The binder covered a largely helical surface on the B5 domain of the phenylalanine--tRNA ligase beta subunit from Lactobacillus johnsonii. This surface combined small hydrophobic side chains, a cluster of acidic residues and a loop bearing a tryptophan.

Target sequence: RNPSVVKTTVSYINKVLGTELSRAEMEKIFDQLGFTVAGSEDELVVTIPNRRWDISIPADLVEEVGRIYGYDNLKS

Starting minibinder, 72 residues: SELERELREARREFMAIMEGKRLVFAPLVAQLEAAEGERGEEVKREMEAVHEAFFRMPQPVLDRIEELVDQQ

This is the structural model for those sequences.
């Protein structure tokens, strides 16, 4: 099976989460997950390893960033 | 503020939906890793059905988040 590629943007992820993470901070999160990041400036072109069948759309990447960043530990 | 509360709630709902997708996929991935041939293809078809179910599921809450952000 070929690796999946999901495209999104730094600004979109930040808008949905309500965060102000830099591209570099998001790249670090994706690297920790084993994802490969390409693209430039605001564009994120993320290659997903085959074992992560659950990652297929931009919303999945938003959730992964929020989960690793610690969004669940924010206010309730 | 009411707007901030609504945003927090919508963002929490979004995260819950996507966590749910991940939890549904976990047993299917395990089954796929254990399977070969036709059994593996059956699991892949089930995974495709889950993808289809979750393709649009977060969209209403994402639309709500964008609407609320636009109101700030």

The binder's first helix crossed target Val16, Ala59, Asp60 and Glu63 and reached the loop at Trp53. Its second helix ran back from that loop past target Ile57 to Val16 and Lys15.

All structures and effects reported here were computed, not measured. Each variant was made from, and compared with, the best design so far, called the parent.

## Variant 1

The mutations were p.Phe25Leu and p.Pro58Ala. Binder Phe25 had rested against target Trp53 and Asp54, while binder Pro58 grazed target Ile57 and Ala59. In this variant, predicted recognition of the target was intact, and the parent was kept. Binder Leu25 retained only target Asp54, suggesting that a ring against Trp53 was dispensable here.

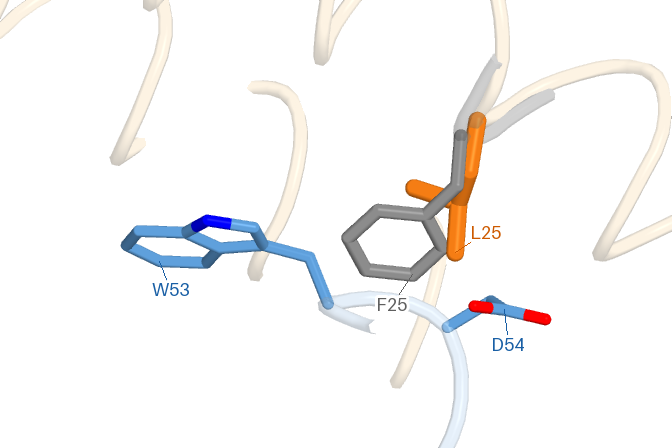
The p.Phe25Leu site with target Trp53 and Asp54, showing the old side chain in gray, the new one in orange and target residues in blue. Each close-up shows one of several predicted models, with close polar atoms joined by dashes; the text follows the consensus of the predictions, so the two can differ.

## Variant 2

In the second helix, p.Lys44Glu reversed a charge lying against target Trp53. With this mutation, the binder was expected to bind about as tightly, so the parent stayed. Binder Glu44 only skimmed the ring, implying that the lysine's contact contributed little.

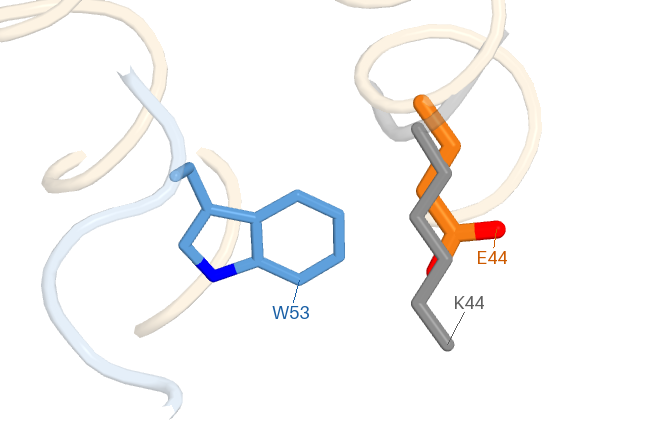
The p.Lys44Glu site with target Trp53.

## Variant 3

This variant combined p.Leu32Lys, p.His51Ser and p.Leu62Ile. Binder Leu32 had touched target Trp53, binder His51 had hydrogen-bonded to that residue's backbone, and binder Leu62 had met target Val16. The predicted affinity class was compromised, and the variant was dropped. Binder Lys32 still reached the tryptophan, but Ser51 lost the hydrogen bond and Ile62 shifted to target Tyr12. Looser contacts at both ends of the site may have added up.

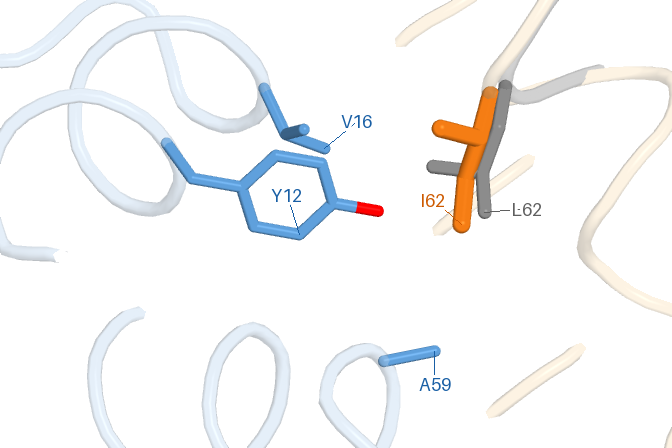
The p.Leu62Ile site with target Tyr12, Val16 and Ala59.

## Variant 4

In the first helix, p.Glu19Lys replaced a residue in marginal contact with target Glu63. Due to this mutation, the modelled interaction was slightly reinforced, and the variant became the parent. Binder Lys19 remained just as peripheral. Exchanging a negative charge for a positive one near the acidic cluster may have helped at a distance.

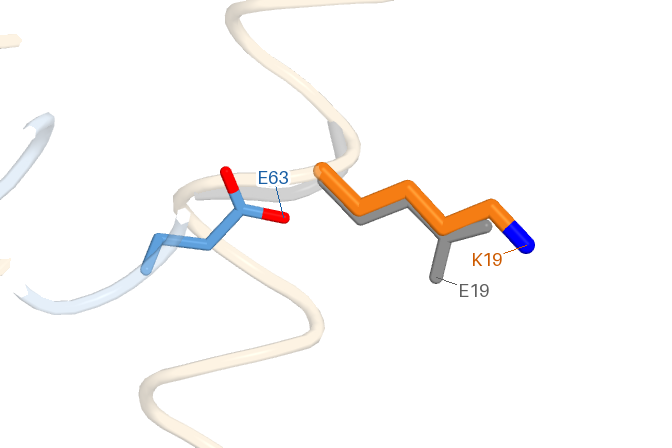
The p.Glu19Lys site with target Glu63.

## Variant 5

Both p.Phe25Met and p.His51Arg faced the target loop. Binder Phe25 had contacted target Trp53 and Asp54, and binder His51 had hydrogen-bonded to target Ser56 and the Trp53 backbone. In this variant, predicted recognition was slightly better, and both mutations were carried forward. Binder Met25 kept the same partners, while binder Arg51 held the backbone bond and lay against target Trp53 and Ser56, despite approaching the like charge of target Arg1. The flexible pair may have fitted the loop more closely.

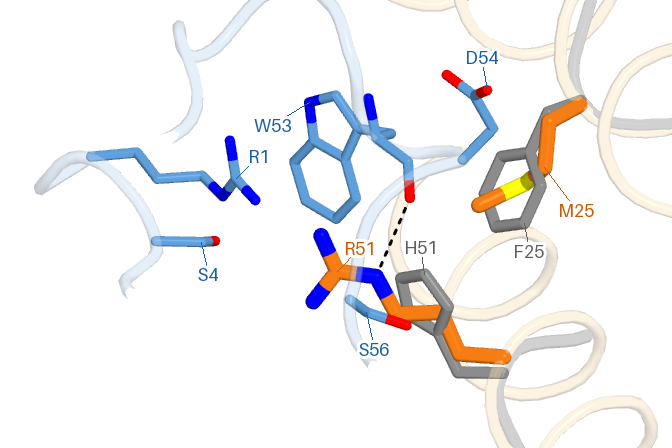
The p.His51Arg and p.Phe25Met sites with target Arg1, Ser4, Trp53, Asp54 and Ser56.

## Variant 6

Next came p.Met18Gln, p.Phe55Met and p.Val69Gln. Binder Met18 had sat among target Ala59, Asp60 and Glu63, with binder Phe55 on target Ile57 and binder Val69 on target Lys15. With these mutations, the binder was expected to bind far less tightly, and they were discarded. All three positions kept their partners, and the glutamines added hydrogen bonds to target Asp60 and the Lys15 backbone. Burying a polar amide at position 18 may have cost more than its bond repaid, although that mutation was not isolated.

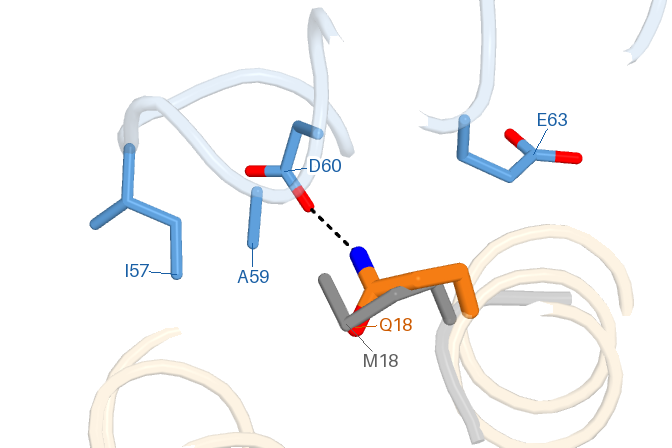
The p.Met18Gln site with target Ile57, Ala59, Asp60 and Glu63.

## Variant 7

Here p.Met18Asp replaced the methionine over target Ala59, Asp60 and Glu63, and p.Val29Thr altered a contact with target Trp53. The predicted affinity class was severely compromised, so the parent stayed. Binder Asp18 lost target Ala59 and sat near the like charges of Glu63 and Glu64, while binder Thr29 left the tryptophan. Charge repulsion and lost hydrophobic packing were plausible causes.

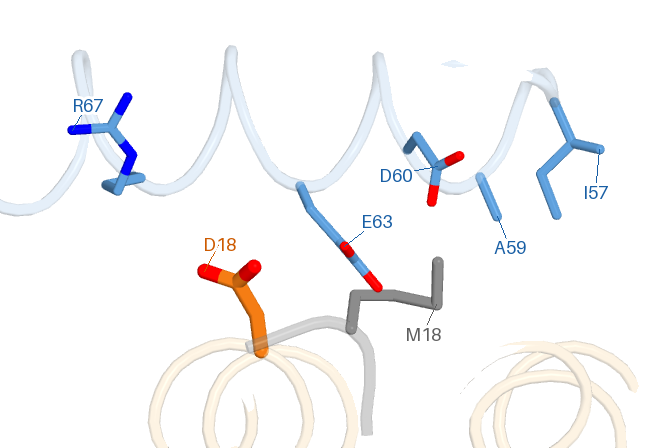
The p.Met18Asp site with target Ile57, Ala59, Asp60, Glu63 and Arg67.

## Variant 8

The mutations p.Glu6Gln, p.Val24Ile and p.Glu67Ala changed residues with no persistent target partner. The modelled interaction was essentially undisturbed by them, and none was adopted. The new side chains also stayed off the target. Binder Arg51 lost its loop contacts without evident cost, hinting that they mattered little.

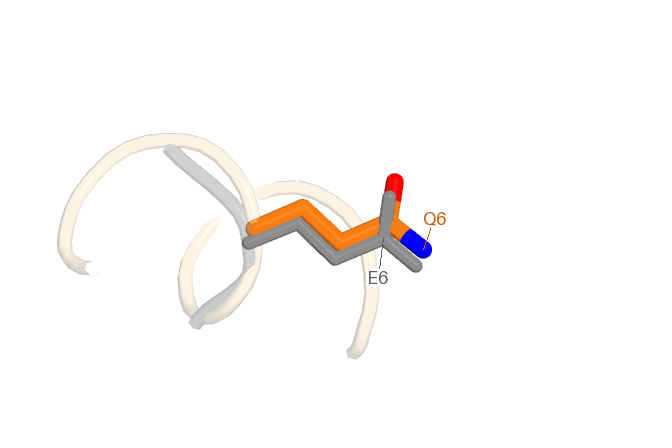
The p.Glu6Gln site, with no target residue near enough to draw.

## Variant 9

This variant paired p.Arg11Leu with p.Lys21Asn. Binder Arg11 had hydrogen-bonded to the backbone of target Lys15 and Val16. Binder Lys21 had formed a salt bridge with target Asp60 and hydrogen bonds to Ser56 and the Asp54 backbone. Predicted recognition of the target was far poorer, and the pair was rejected. Binder Leu11 touched target Leu17 and Leu74 without hydrogen bonding, and binder Asn21 hardly reached the target. The loss of one or both polar networks probably explained the decline.

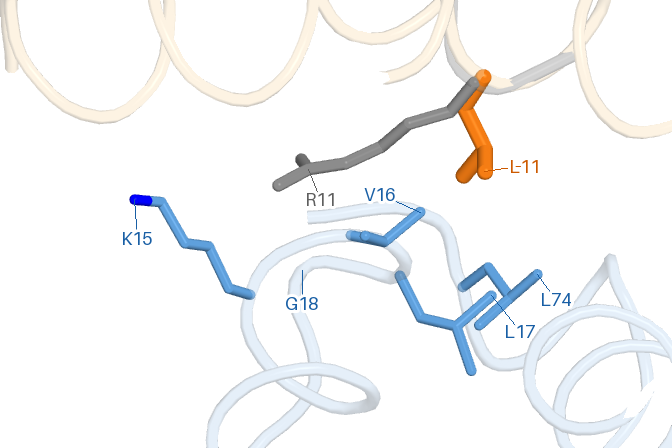
The p.Arg11Leu site with target Lys15, Val16, Leu17, Gly18 and Leu74.

## Variant 10

The mutations were p.Val29Thr, p.Glu48Ala and p.Phe54Tyr. Binder Val29 had leaned on target Trp53, while binder Glu48 and Phe54 brushed target Trp53 and Ile57, respectively. With these mutations, the binder was expected to bind slightly more tightly, and it became the parent. Binder Thr29 kept the tryptophan contact, Ala48 made none, and Tyr54 remained marginal. The contacts did not explain the gain.

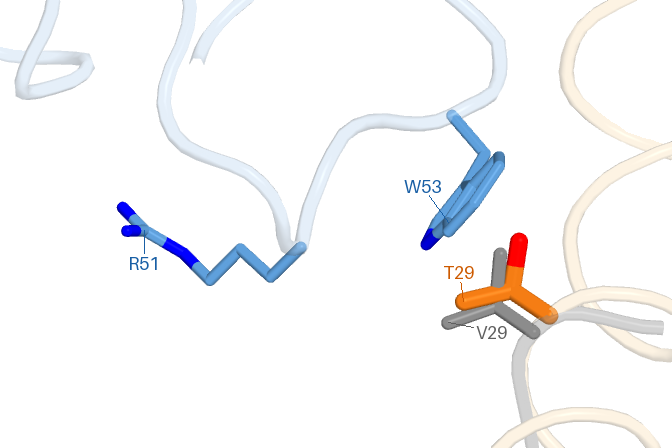
The p.Val29Thr site with the target's Arg51 and Trp53.

## Variant 11

In the first helix, p.Gly20Gln replaced a glycine that did not engage the target. The predicted affinity class was unaltered, and the parent was retained. Glutamine generally suits helices better than glycine, but binder Gln20 found no target partner.

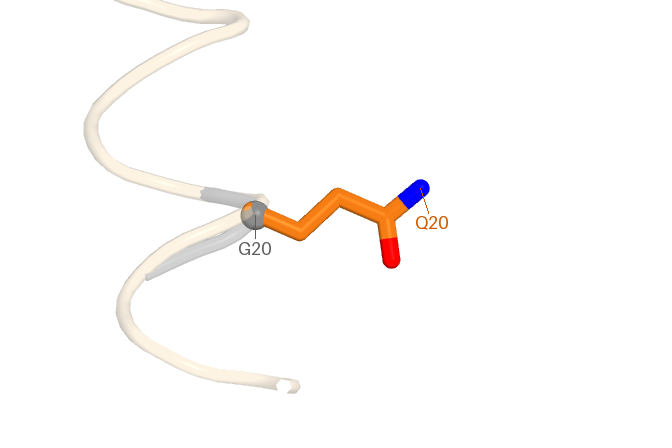
The p.Gly20Gln site, with no target residue within drawing range.

## Variant 12

The mutations p.Glu6Gln and p.Pro27Gly changed first-helix positions outside the interface. Due to this pair, the modelled interaction was slightly reinforced, and both were carried forward. Neither new residue engaged the target, though binder Arg22 gained packing against target Glu63. Removing a proline may have eased helix strain, but that mutation was not tested alone.

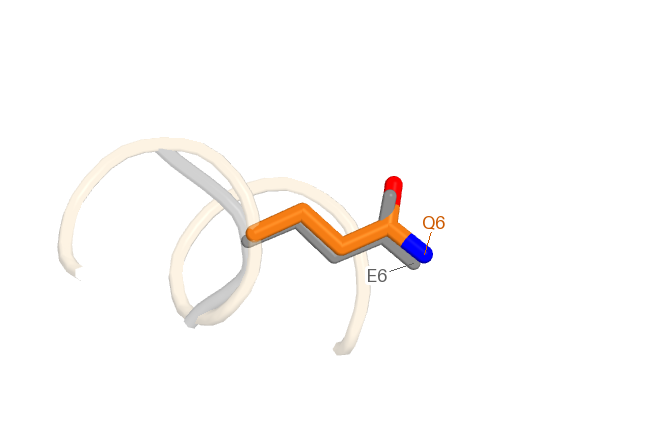
The p.Glu6Gln site, with no target residue close enough to show.

## Variant 13

On its own, p.Met18Tyr replaced the side chain nestled among target Ala59, Asp60 and Glu63. In this variant, predicted recognition was far poorer, and the parent stayed. Binder Tyr18 kept those partners and added target Ile57, but binder Lys21 lost its hydrogen bonds to target Asp54 and Ser56. The bulky ring probably fitted poorly and displaced its neighbour.

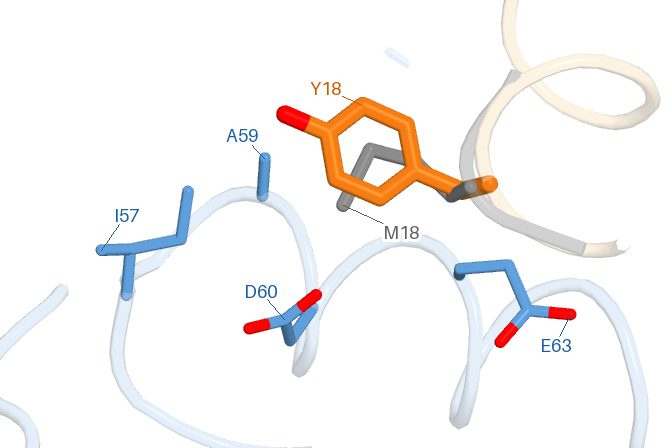
The p.Met18Tyr site with target Ile57, Ala59, Asp60 and Glu63.

## Variant 14

The mutations p.Thr29Val and p.Arg51His restored starting residues. Binder Thr29 had contacted target Trp53, while binder Arg51 by now only grazed target Trp53 and Ser56. With these reversions, the binder was expected to bind about as tightly, and they were not adopted. Binder Val29 met the tryptophan, and His51 regained its hydrogen bonds to the loop. Either pairing apparently served.

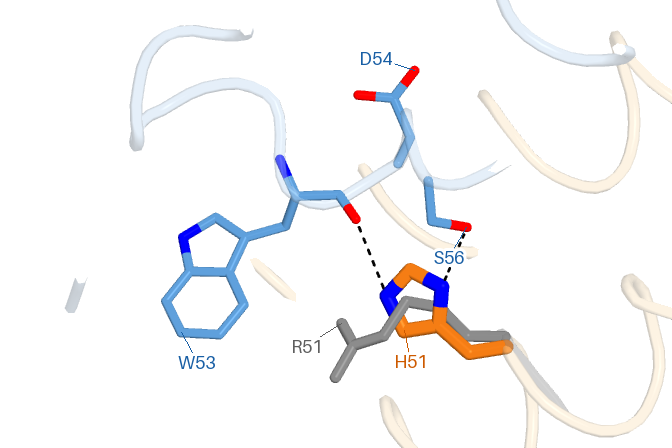
The p.Arg51His site with target Trp53, Asp54 and Ser56.

## Variant 15

In the second helix, p.Tyr54Ile removed a ring that lightly touched target Ile57. The predicted affinity class was compromised, so tyrosine was kept. Binder Ile54 made no lasting contact, binder Lys21 lost its bond to target Ser56, and binder Arg22 lost a salt bridge to target Glu64. An aromatic ring here, whether phenylalanine or tyrosine, may have supported the interface indirectly.

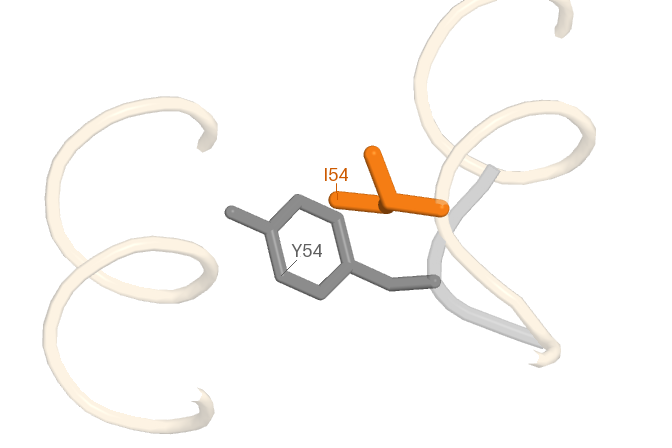
The p.Tyr54Ile site, with no target residue near enough to draw.

## Variant 16

Here p.Lys21His changed the lysine linking target Asp54, Ser56 and Asp60, and p.Leu62Gln changed a contact with target Val16. Due to these mutations, the modelled interaction was undermined, and both were dropped. Binder His21 hydrogen-bonded to target Asp60 without a salt bridge, and binder Gln62 left the valine to bond with target Tyr12. The new bonds seemingly could not replace the lost charge pairing and hydrophobic contact.

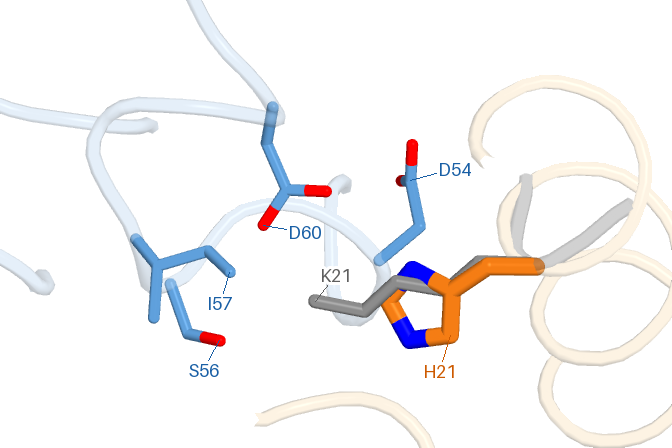
The p.Lys21His site with target Asp54, Ser56, Ile57 and Asp60.

## Variant 17

This variant combined p.Phe14Leu, p.Lys19Asn and p.Met25Val. Binder Phe14 had covered target Val16, Ala59 and Val62, binder Lys19 had skimmed target Glu63, and binder Met25 had met target Trp53 and Asp54. Predicted recognition was far poorer, and the parent stood. Binder Leu14 scarcely reached the hydrophobic patch, whereas Asn19 stayed peripheral and Val25 kept its partners. Losing the ring was the likeliest cause, though not an isolated one.

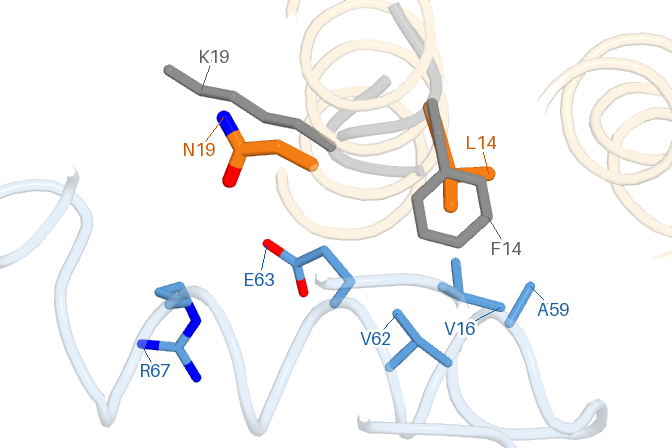
The p.Phe14Leu and p.Lys19Asn sites with target Val16, Ala59, Val62, Glu63 and Arg67.

## Variant 18

The mutations were p.Arg22Glu and p.Arg51Tyr. Binder Arg22 had formed salt bridges with target Glu63 and Glu64, while binder Arg51 sat loosely by the loop. With this pair, the binder was expected to bind less tightly, and the parent was kept. Binder Glu22 faced like charges at target Asp54, Glu63 and Glu64. That repulsion probably outweighed the hydrogen bond from binder Tyr51 to the target's Trp53 backbone.

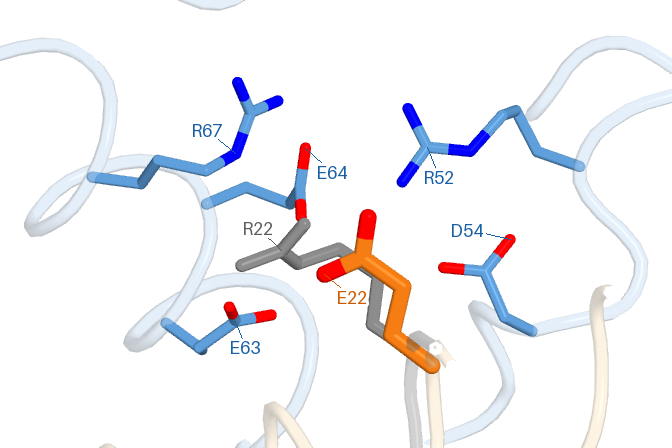
The p.Arg22Glu site with target Arg52, Asp54, Glu63, Glu64 and Arg67.

## Variant 19

Alone, p.Arg11Met replaced the arginine bonded to the backbone of target Lys15 and Val16. The predicted affinity class was unaltered, and the parent stayed. Binder Met11 lay against target Leu17, Tyr71 and Leu74, perhaps offsetting the lost bonds. This pointed toward binder Lys21 as the greater loss in variant 9, although leucine at position 11 need not behave like methionine.

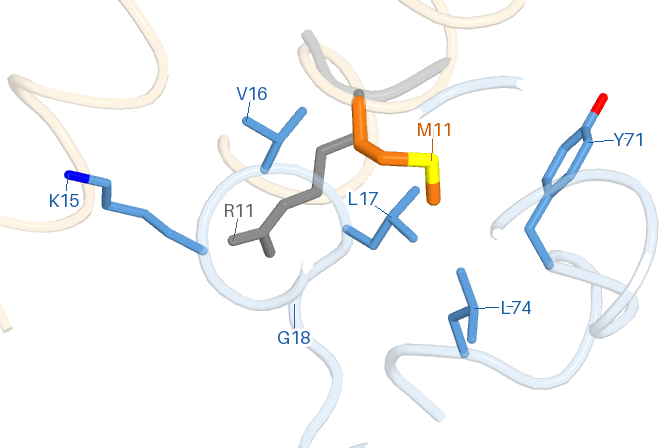
The p.Arg11Met site with target Lys15, Val16, Leu17, Gly18, Tyr71 and Leu74.

## The resulting design

The best design was variant 12, carrying p.Glu6Gln, p.Glu19Lys, p.Phe25Met, p.Pro27Gly, p.Val29Thr, p.Glu48Ala, p.His51Arg and p.Phe54Tyr. Its slight gains added up to a far better predicted interaction than at the start, with a confidently modelled interface.

Final sequence: SELERQLREARREFMAIMKGKRLVMAGLTAQLEAAEGERGEEVKREMAAVREAYFRMPQPVLDRIEELVDQQ

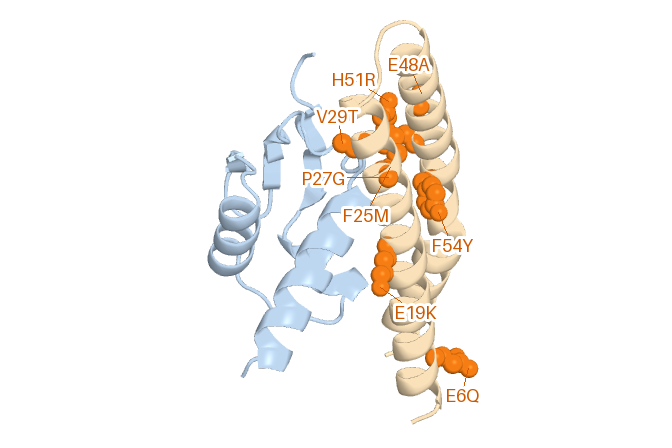
The whole final complex, with the target pale blue, the binder pale orange and side chains differing from the start as orange spheres.

## What the predictions favored

The predictions favored a hydrophobic centre on the binder's first helix, with Phe14 over target Val16, Ala59 and Val62, and a flexible Met18 against target Ala59, Asp60 and Glu63. Beside it they favored long, positive side chains: binder Lys21 for target Asp60 and the adjoining loop, and binder Arg22 for target Glu63 and Glu64. Of these four binder positions, only 18 was mutated alone.

On the second helix, an aromatic residue at 54 was preferred, and probably leucine at 62 against target Val16. Binder positions 25, 29, 44 and 51 around target Trp53 accepted some variety, and position 11 took arginine or methionine.

The predictions argued against polar or bulky replacements for binder Met18, smaller residues at 14 or 21, and negative charge facing the acidic cluster. Extra hydrogen bonds did not rescue variants that gave up the central fit or the complementary charge.